# Shaping a nanobody against a sorghum glutaredoxin domain

The target is a glutaredoxin domain-containing protein from *Sorghum bicolor*.

Target sequence: MDRMAKLASERAVVVFTASNCSMGDVVASLLNSLGVNAAVHDLDRDPRGQEMERELASRLGAGAGGRGSPAVPAVFVGGHLVGGTSRVMALHLAGELVPMLKSAGALWL

Starting nanobody, numbered sequentially along the chain: EVQLVESGGGLVQAGGSLRLFCAASGFTVSGYDIAWLRQAPGKRREWVALIDIGGGTFYADSVKDRFTISRDNAKNTVSLQMNSLKPEDTAIYFCARSDEDSPSLWGQGTQVTVSS

Here is the predicted structure of the unmutated complex.
Amino acid sequence: MDRMAKLASERAVVVFTASNCSMGDVVASLLNSLGVNAAVHDLDRDPRGQEMERELASRLGAGAGGRGSPAVPAVFVGGHLVGGTSRVMALHLAGELVPMLKSAGALWL
Amino acid sequence: EVQLVESGGGLVQAGGSLRLFCAASGFTVSGYDIAWLRQAPGKRREWVALIDIGGGTFYADSVKDRFTISRDNAKNTVSLQMNSLKPEDTAIYFCARSDEDSPSLWGQGTQVTVSS
Repeated sequence: MDRMAKLASERAVVVFTASNCSMGDVVASLLNSLGVNAAVHDLDRDPRGQEMERELASRLGAGAGGRGSPAVPAVFVGGHLVGGTSRVMALHLAGELVPMLKSAGALWL
Repeated sequence: EVQLVESGGGLVQAGGSLRLFCAASGFTVSGYDIAWLRQAPGKRREWVALIDIGGGTFYADSVKDRFTISRDNAKNTVSLQMNSLKPEDTAIYFCARSDEDSPSLWGQGTQVTVSS
């Protein structure tokens, strides 16, 4: 059973992040300002967190072999990986984020 | 050693302006996404603004059109120009850098107090 896929599908919006992750706070704050209370999952506090972090780094194309830009935050909407902080902000600026959230049942306004 | 240091905070009357600075050492600000966040007592940390590697800027709705984030590569700083300040802008303001390492790089914060 893929733990990440299970967790990502349990709520309309799930954010995988780490404790004290600045960009995780950025994206969670944005979602909260839109009226979305995303499920936040701290990988550094999960017993399988390193495994999930490696998978996220691969899927996001972040520097998978290095220590630098983190594989988190990773935002899932309706069980589908949307991307990290920059992608989510770009979608919001383009007016695409709110419709996506509505389609997943995270918003009804 | 990599470091972020915030400065420029202070006491200002409502309607006033203040400019915050985030000075980086040990790395070049243009190579990272840099964000400003703030935290008022008893509230959770709130994102304020972000400047990305490409120079794109993003703002929380609560500060849009009042705050401007900018980057000065020659001084290796990111700044936040805050205009039309309101009492609800009162908080400790932090700058933060995107980072592959955990935890992320944060400054110590600078206090902004807006009096009515």

Every structure and outcome described here is a computed prediction, and none has been confirmed by experiment.

## Trial 1: Phe58→Tyr + Glu100→Asp

In the binder's CDR2 loop, Phe58 rests against target Met89 and Leu93. In CDR3, Glu100 lies against target Arg67 and hydrogen-bonds to its backbone.

The pair comes out ahead of the start in the prediction and becomes the working design. Tyr58 keeps the Met89 contact, while the shorter Asp100 has no steady partner. The Arg67 contact seems dispensable, though the contacts don't explain the gain.

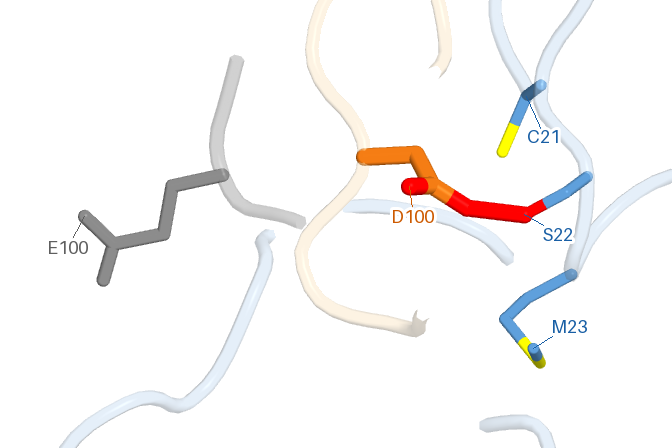
Glu100→Asp near target Cys21, Ser22 and Met23, with the old side chain in gray, the new one in orange and target residues in blue. The close-ups each come from a single predicted structure, whose polar contacts are dashed; only those that persist from model to model count as bonds in the text.

## Trial 2: Asp99→Val + Ser104→His

Both changes fall in CDR3, where Asp99 grazes target Pro70 and Ser104 hydrogen-bonds to the target backbone at Asn20 and Ser22.

They are predicted to destabilize the complex severely and are dropped. The variant has no reliable placement on the target. Histidine may be unable to reproduce serine's close backbone bonds, but the valine could also be responsible.

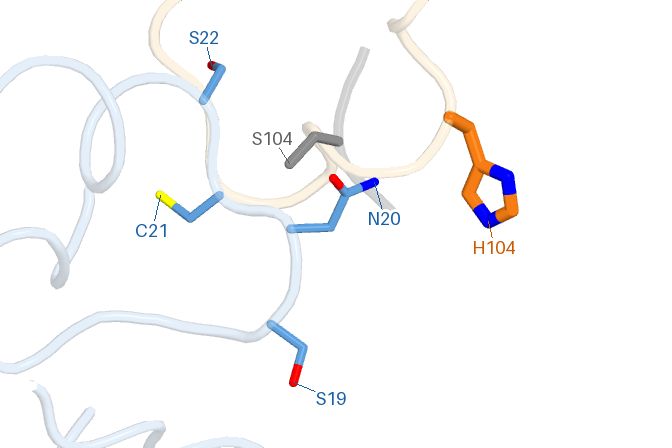
Ser104→His beside target Ser19, Asn20, Cys21 and Ser22.

## Trial 3: Tyr58→Ile + Ser98→Asp

Each of these binder residues leans on a target methionine: Tyr58 on Met89, and Ser98, in CDR3, on Met23.

This variant comes out far behind in the prediction, with no trustworthy pose. Isoleucine gives up a flat ring and aspartate brings a charge next to a nonpolar side chain, so either could spoil the packing.

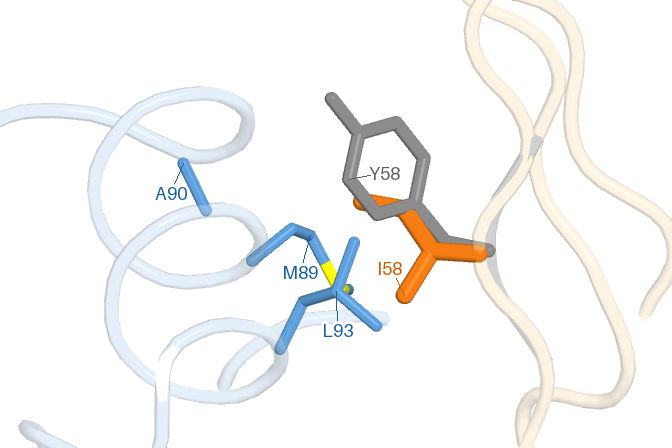
Tyr58→Ile with target Met89, Ala90 and Leu93.

## Trial 4: Ser102→Ala + Ser104→Asn

Of these two CDR3 serines, Ser102 has no lasting target contact, while Ser104 bonds to the backbone of target Asn20 and Ser22.

The prediction puts the pair far behind, and both serines stay. No dependable pose emerges. Position 104 is the likelier cause because it sits in the interface, where asparagine's polar atoms would reach differently from serine's hydroxyl.

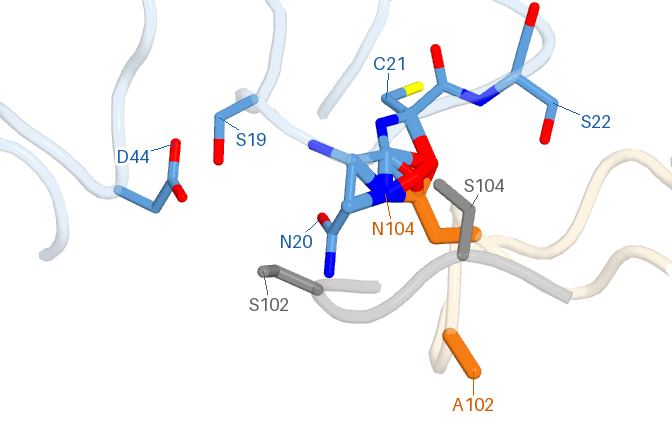
Ser102→Ala and Ser104→Asn with target Ser19 through Ser22 and Asp44.

## Trial 5: Ser98→Gly + Asp100→Gly

Two CDR3 side chains are removed. Ser98 sits against target Met23, and Asp100 has no regular partner.

The changes are predicted to stabilize the complex, and both join the working design. Gly98 only brushes target Ser22 and Met23, and Gly100 target Pro70. Elsewhere, binder Arg44 gains a hydrogen bond to target Asn32. Glycine allows backbone shapes that other residues resist, so the loop may settle more easily. Shedding a negative charge could help too.

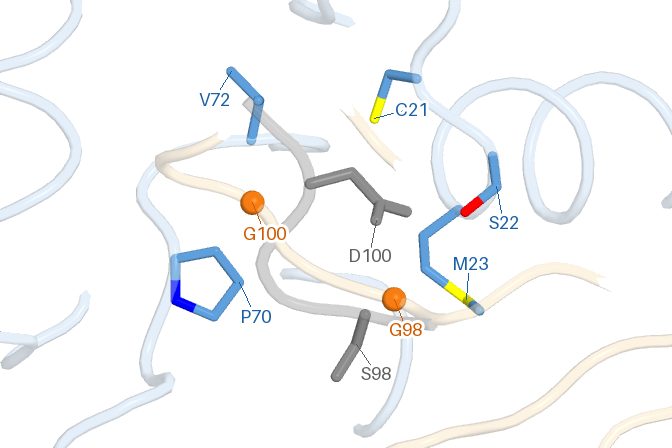
Ser98→Gly and Asp100→Gly near target Cys21, Ser22, Met23, Pro70 and Val72.

## Trial 6: Ala35→Arg + Ala96→Glu

Ala35, in CDR1, lightly touches target Met23 and Val26. Ala96, at the base of CDR3, just reaches target Ser22 and Met23.

A large destabilization is predicted, so the alanines remain. The variant cannot be placed with confidence. Long, charged side chains probably fit poorly in this partly nonpolar area, where they may lack both room and water.

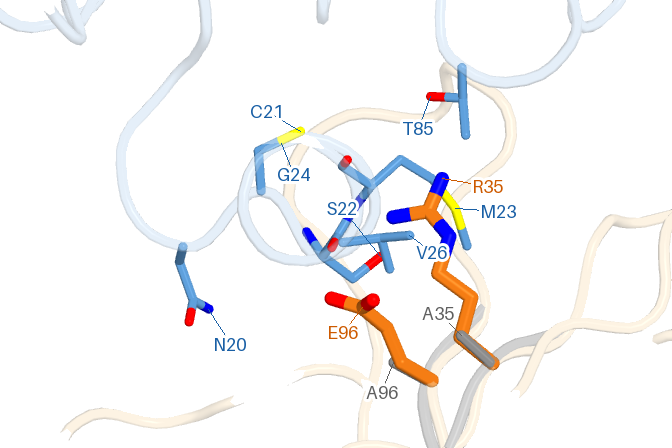
Ala35→Arg and Ala96→Glu among target residues including Ser22, Met23, Val26 and Thr85.

## Trial 7: Asp33→Phe + Tyr58→Trp

In the working design, Asp33 of CDR1 contacts target Met23, and binder Tyr58 covers target Met89 and Leu93.

With bulkier aromatics at both sites, the design comes out far behind in the prediction. There is no reliable pose to inspect. The target partners are nonpolar, so the trouble may lie in the size or rigid shape of either ring.

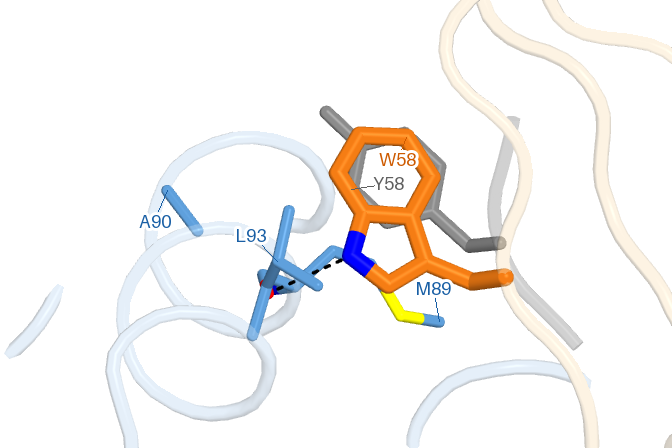
Tyr58→Trp beside target Met89, Ala90 and Leu93.

## Trial 8: Gly100→Arg + Ser104→Asn

Binder Gly100 skims target Pro70. Binder Ser104 now nestles against target Cys21 and Ser22, hydrogen-bonding to both the backbone and side chain of Ser22.

This combination is predicted to destabilize the complex greatly and yields no convincing pose. Asn104 also appeared in trial 4, which casts suspicion on it without clearing the arginine.

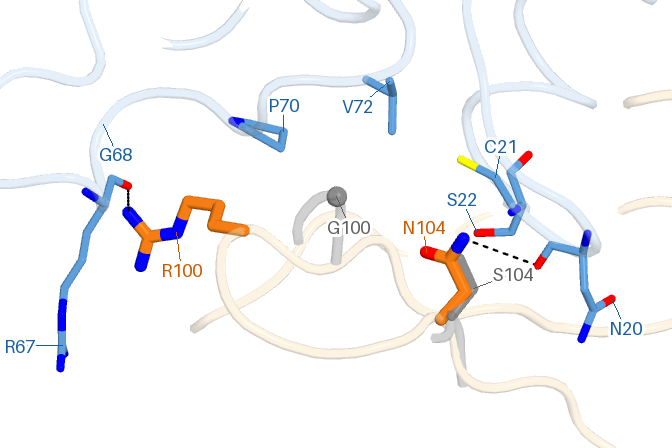
Gly100→Arg and Ser104→Asn with target residues including Asn20, Ser22, Arg67 and Pro70.

## Trial 9: Leu50→Val + Ser104→Tyr

Leu50, in CDR2, spans target Met23 and Met89, while binder Ser104 holds target Ser22 through hydrogen bonds.

The variant falls far behind in the prediction, and its placement is uncertain. Valine may be too short to reach both methionines, and tyrosine carries its hydroxyl much farther from the backbone than serine does.

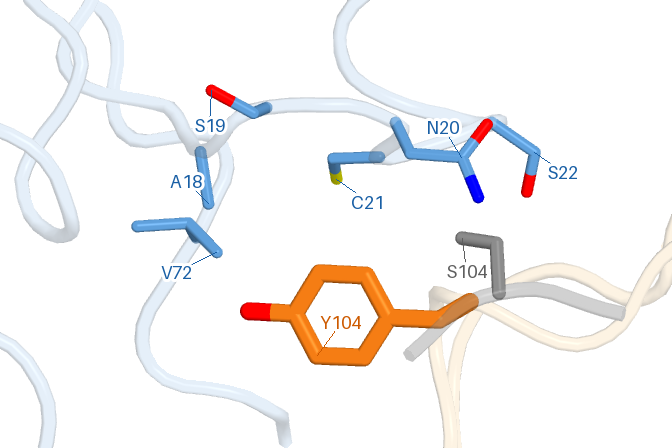
Ser104→Tyr alongside target Ala18 through Ser22 and Val72.

## Trial 10: Gly56→Thr + Asp99→Gly

Neither Gly56 in CDR2 nor Asp99 in CDR3 makes steady contact with the target in the working design.

The pair comes out ahead in the prediction and is carried forward. Thr56 also lacks a steady partner, Gly99 grazes target Met23, and the bond from binder Arg44 to target Asn32 disappears. These contacts don't account for the improvement. One possibility is that CDR3 benefits from more flexibility or less negative charge.

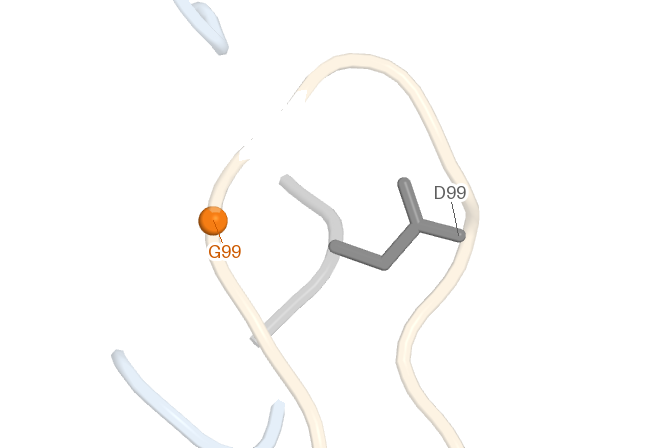
Asp99→Gly, with no target residue near enough to be drawn.

## Trial 11: Asp33→Met + Asp101→Leu

Two binder aspartates give way to nonpolar residues. Asp33 lies against target Met23, while Asp101, in CDR3, has no consistent partner.

Together they are predicted to stabilize the complex, and the working design takes both changes. Met33 keeps the Met23 contact and extends to target Thr85 and Ser86. Leu101 settles on Gly68 and Pro70 in a target loop.

Both probably bury more surface without the cost of pulling a charge out of water, and methionine may bend into a space that suits the phenylalanine of trial 7 less well. Their separate contributions are unknown.

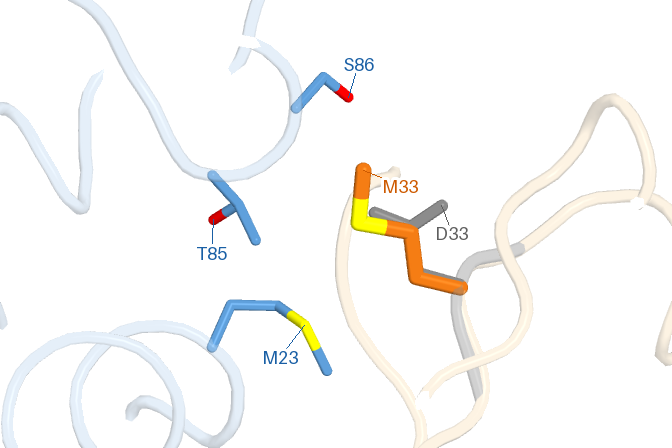
Asp33→Met with target Met23, Thr85 and Ser86.

## Trial 12: Tyr58→Met + Gly99→Gln

Binder Tyr58 rests on target Met89 and Leu93, and binder Gly99 makes glancing contact with target Met23 and Pro70.

In the prediction, this variant lands far behind. Met58 keeps both partners and adds target His92, and Gln99 presses on Pro70. However, binder Trp47 loses target Met89, and binder Leu50 loses both Met23 and Met89. The added contacts seem a poor trade for that hydrophobic packing.

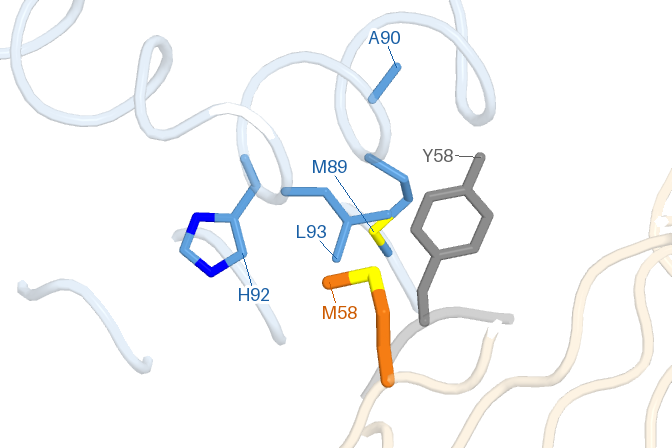
Tyr58→Met next to target Met89, Ala90, His92 and Leu93.

## Trial 13: Ala96→Gly + Gly99→Ala

This trial removes a methyl group at one CDR3 site and adds one at another. Ala96 just touches target Ser22, and Gly99 skims target Met23 and Pro70.

The swap is predicted to destabilize the complex markedly and is set aside. Gly96 brushes Ser22 and Met23, while Ala99 has no steady contact. Binder Met33 loses target Ser86, binder Leu50 loses target Met89, and the backbone of target Asn20 bonds to binder Ser104 instead of Trp106. Small changes in this loop may therefore shift how the whole binder sits.

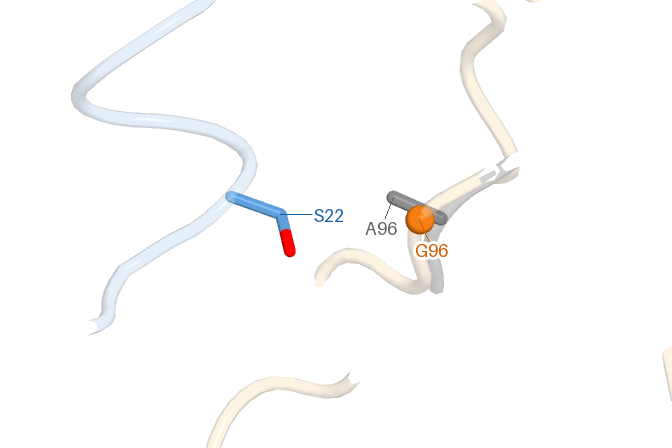
Ala96→Gly beside target Ser22.

## Trial 14: Gly98→Tyr + Leu101→Ile

In CDR3, Gly98 lies just within reach of target Ser22 and Met23, and Leu101 sits on target Gly68 and Pro70.

The pair comes out far behind in the prediction, without a credible pose. Tyrosine may crowd a site that has accommodated serine and glycine, although isoleucine's branch near the backbone could also distort the loop.

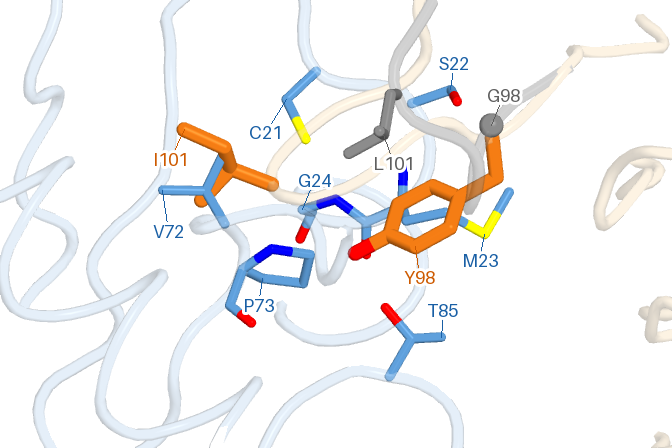
Gly98→Tyr and Leu101→Ile with target residues including Ser22, Met23, Val72 and Pro73.

## Trial 15: Gly99→Glu + Ser104→Gly

Binder Gly99 has faint contact with target Met23 and Pro70. Binder Ser104 fits against target Cys21 and hydrogen-bonds to target Ser22.

These changes are predicted to destabilize the complex and are not kept. Glu99 only grazes Pro70, and Gly104 lightly touches target Asn20 and Ser22 with no hydrogen bonds. The missing hydroxyl is a plausible cause, as is the return of a charge at position 99.

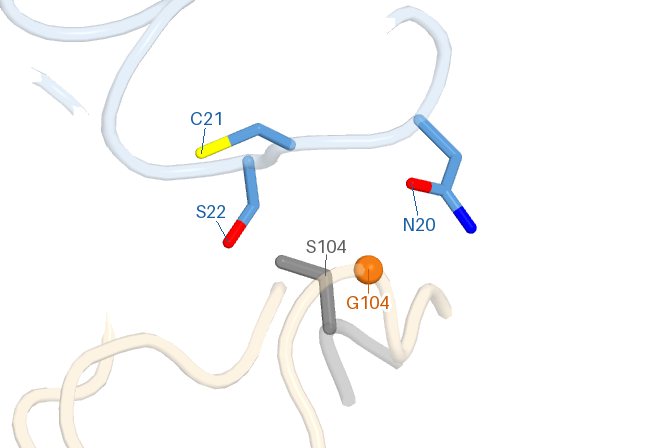
Ser104→Gly near target Asn20, Cys21 and Ser22.

## Trial 16: Gly100→Arg + Ser104→Arg

Arginine replaces both binder Gly100, which brushes target Pro70, and binder Ser104, the hydrogen-bonding partner of target Ser22.

The variant comes out behind in the prediction. Arg104 bonds to the target backbone at Ala18, Ser19 and Cys21, lies along Ser19, Asn20 and Ser22, and forms a salt bridge with target Asp25. Arg100 just reaches target Asn20 and Glu53.

Meanwhile, binder Leu50 leaves target Met23 and Met89, and binder Arg97 loses its backbone bond to target Ser22. A long side chain can fit at position 104, but making room for these arginines seems to unseat other contacts.

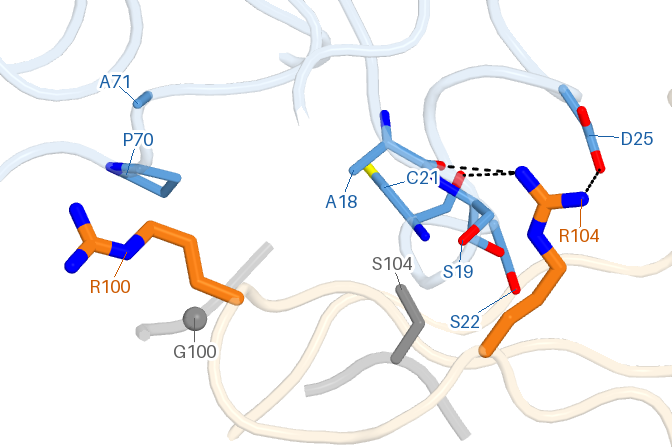
Gly100→Arg and Ser104→Arg with target residues including Ala18, Ser19, Cys21, Asp25 and Pro70.

## Trial 17: Leu50→Gln + Ser104→Asn

Amide side chains replace binder Leu50, which bridges target Met23 and Met89, and binder Ser104, which sits against target Cys21 and Ser22.

The complex is predicted to be strongly destabilized, and no reliable pose is found. A polar glutamine probably suits the methionines poorly, but Asn104 has accompanied large losses before, so the blame cannot be assigned.

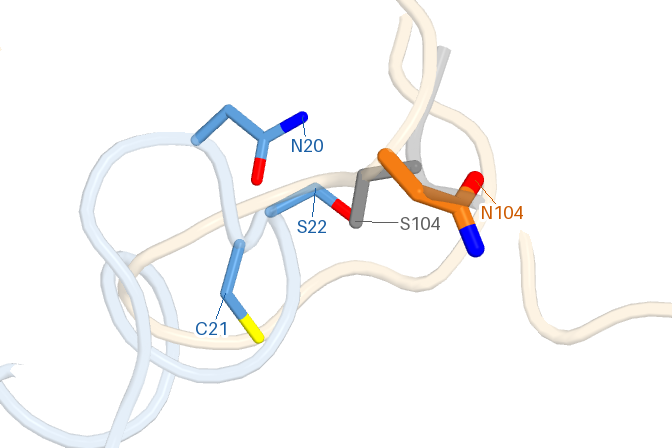
Ser104→Asn beside target Asn20, Cys21 and Ser22.

## Trial 18: Tyr58→Met + Ser104→Thr

Binder Tyr58 lays its ring on target Met89 and Leu93, and binder Ser104 bonds to target Ser22. Threonine keeps serine's hydroxyl and adds a methyl group.

The design comes out far behind in the prediction. Thr104 touches target Asn20, Cys21 and Ser22, but bonds to the Asn20 backbone in place of Ser22. Met58 again adds target His92, while binder Trp47 loses target Met89 and binder Leu50 loses target Met23. The resemblance to trial 12 suggests that Met58 disturbs neighboring packing, though it is never tried alone.

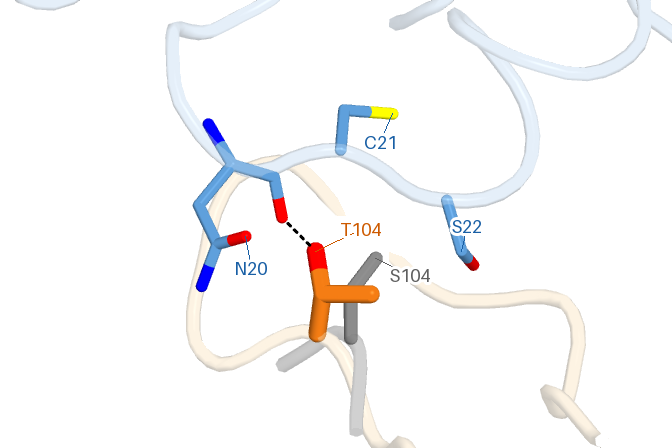
Ser104→Thr with target Asn20, Cys21 and Ser22.

## The resulting design

The best design is the one from trial 11, which comes out far ahead of the start and has a confidently predicted interface. It carries Asp33→Met + Gly56→Thr + Phe58→Tyr + Ser98→Gly + Asp99→Gly + Glu100→Gly + Asp101→Leu.

Final sequence: EVQLVESGGGLVQAGGSLRLFCAASGFTVSGYMIAWLRQAPGKRREWVALIDIGGTTYYADSVKDRFTISRDNAKNTVSLQMNSLKPEDTAIYFCARGGGLSPSLWGQGTQVTVSS

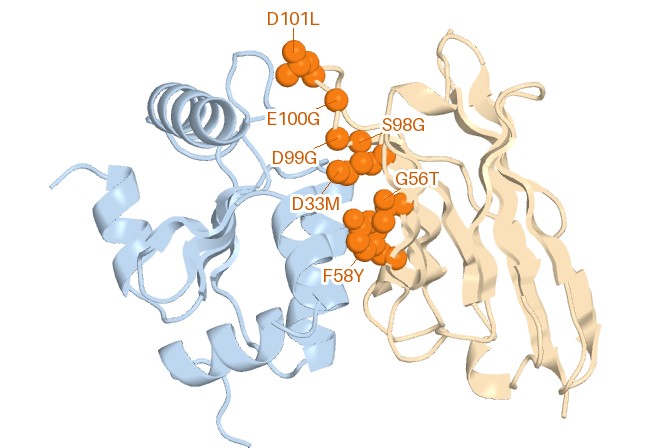
The whole final complex, with the target in pale blue, the binder in pale orange and side chains that differ from the start as orange spheres.

## What this target wants from a binder

The predictions favor nonpolar cover for target Met23, Val26, Leu30, Met89 and Leu93. The binder supplies it with a flexible methionine at 33, leucines at 37 and 50, tryptophan at 47 and a single aromatic ring at 58. Binder Leu101 extends the packing to target Gly68 and Pro70.

They also favor precise polar contacts around target Asn20 through Asp25. The small hydroxyl of binder Ser104 and the backbone of binder Arg97 bond to target Ser22. In the binder's framework, Trp106 bonds to the backbone of target Asn20, and Arg45 pairs with target Asp25. Framework positions are never varied, so their importance is inferred from contacts alone.

Elsewhere the predictions favor small binder residues: alanine at 35 and 96, and glycine from 98 to 100. Because changes always come in pairs, each single-position preference is tentative. The pattern argues against adding bulk or charge at those small positions, replacing Ser104, or gaining new contacts at the expense of packing on target Met23 and Met89.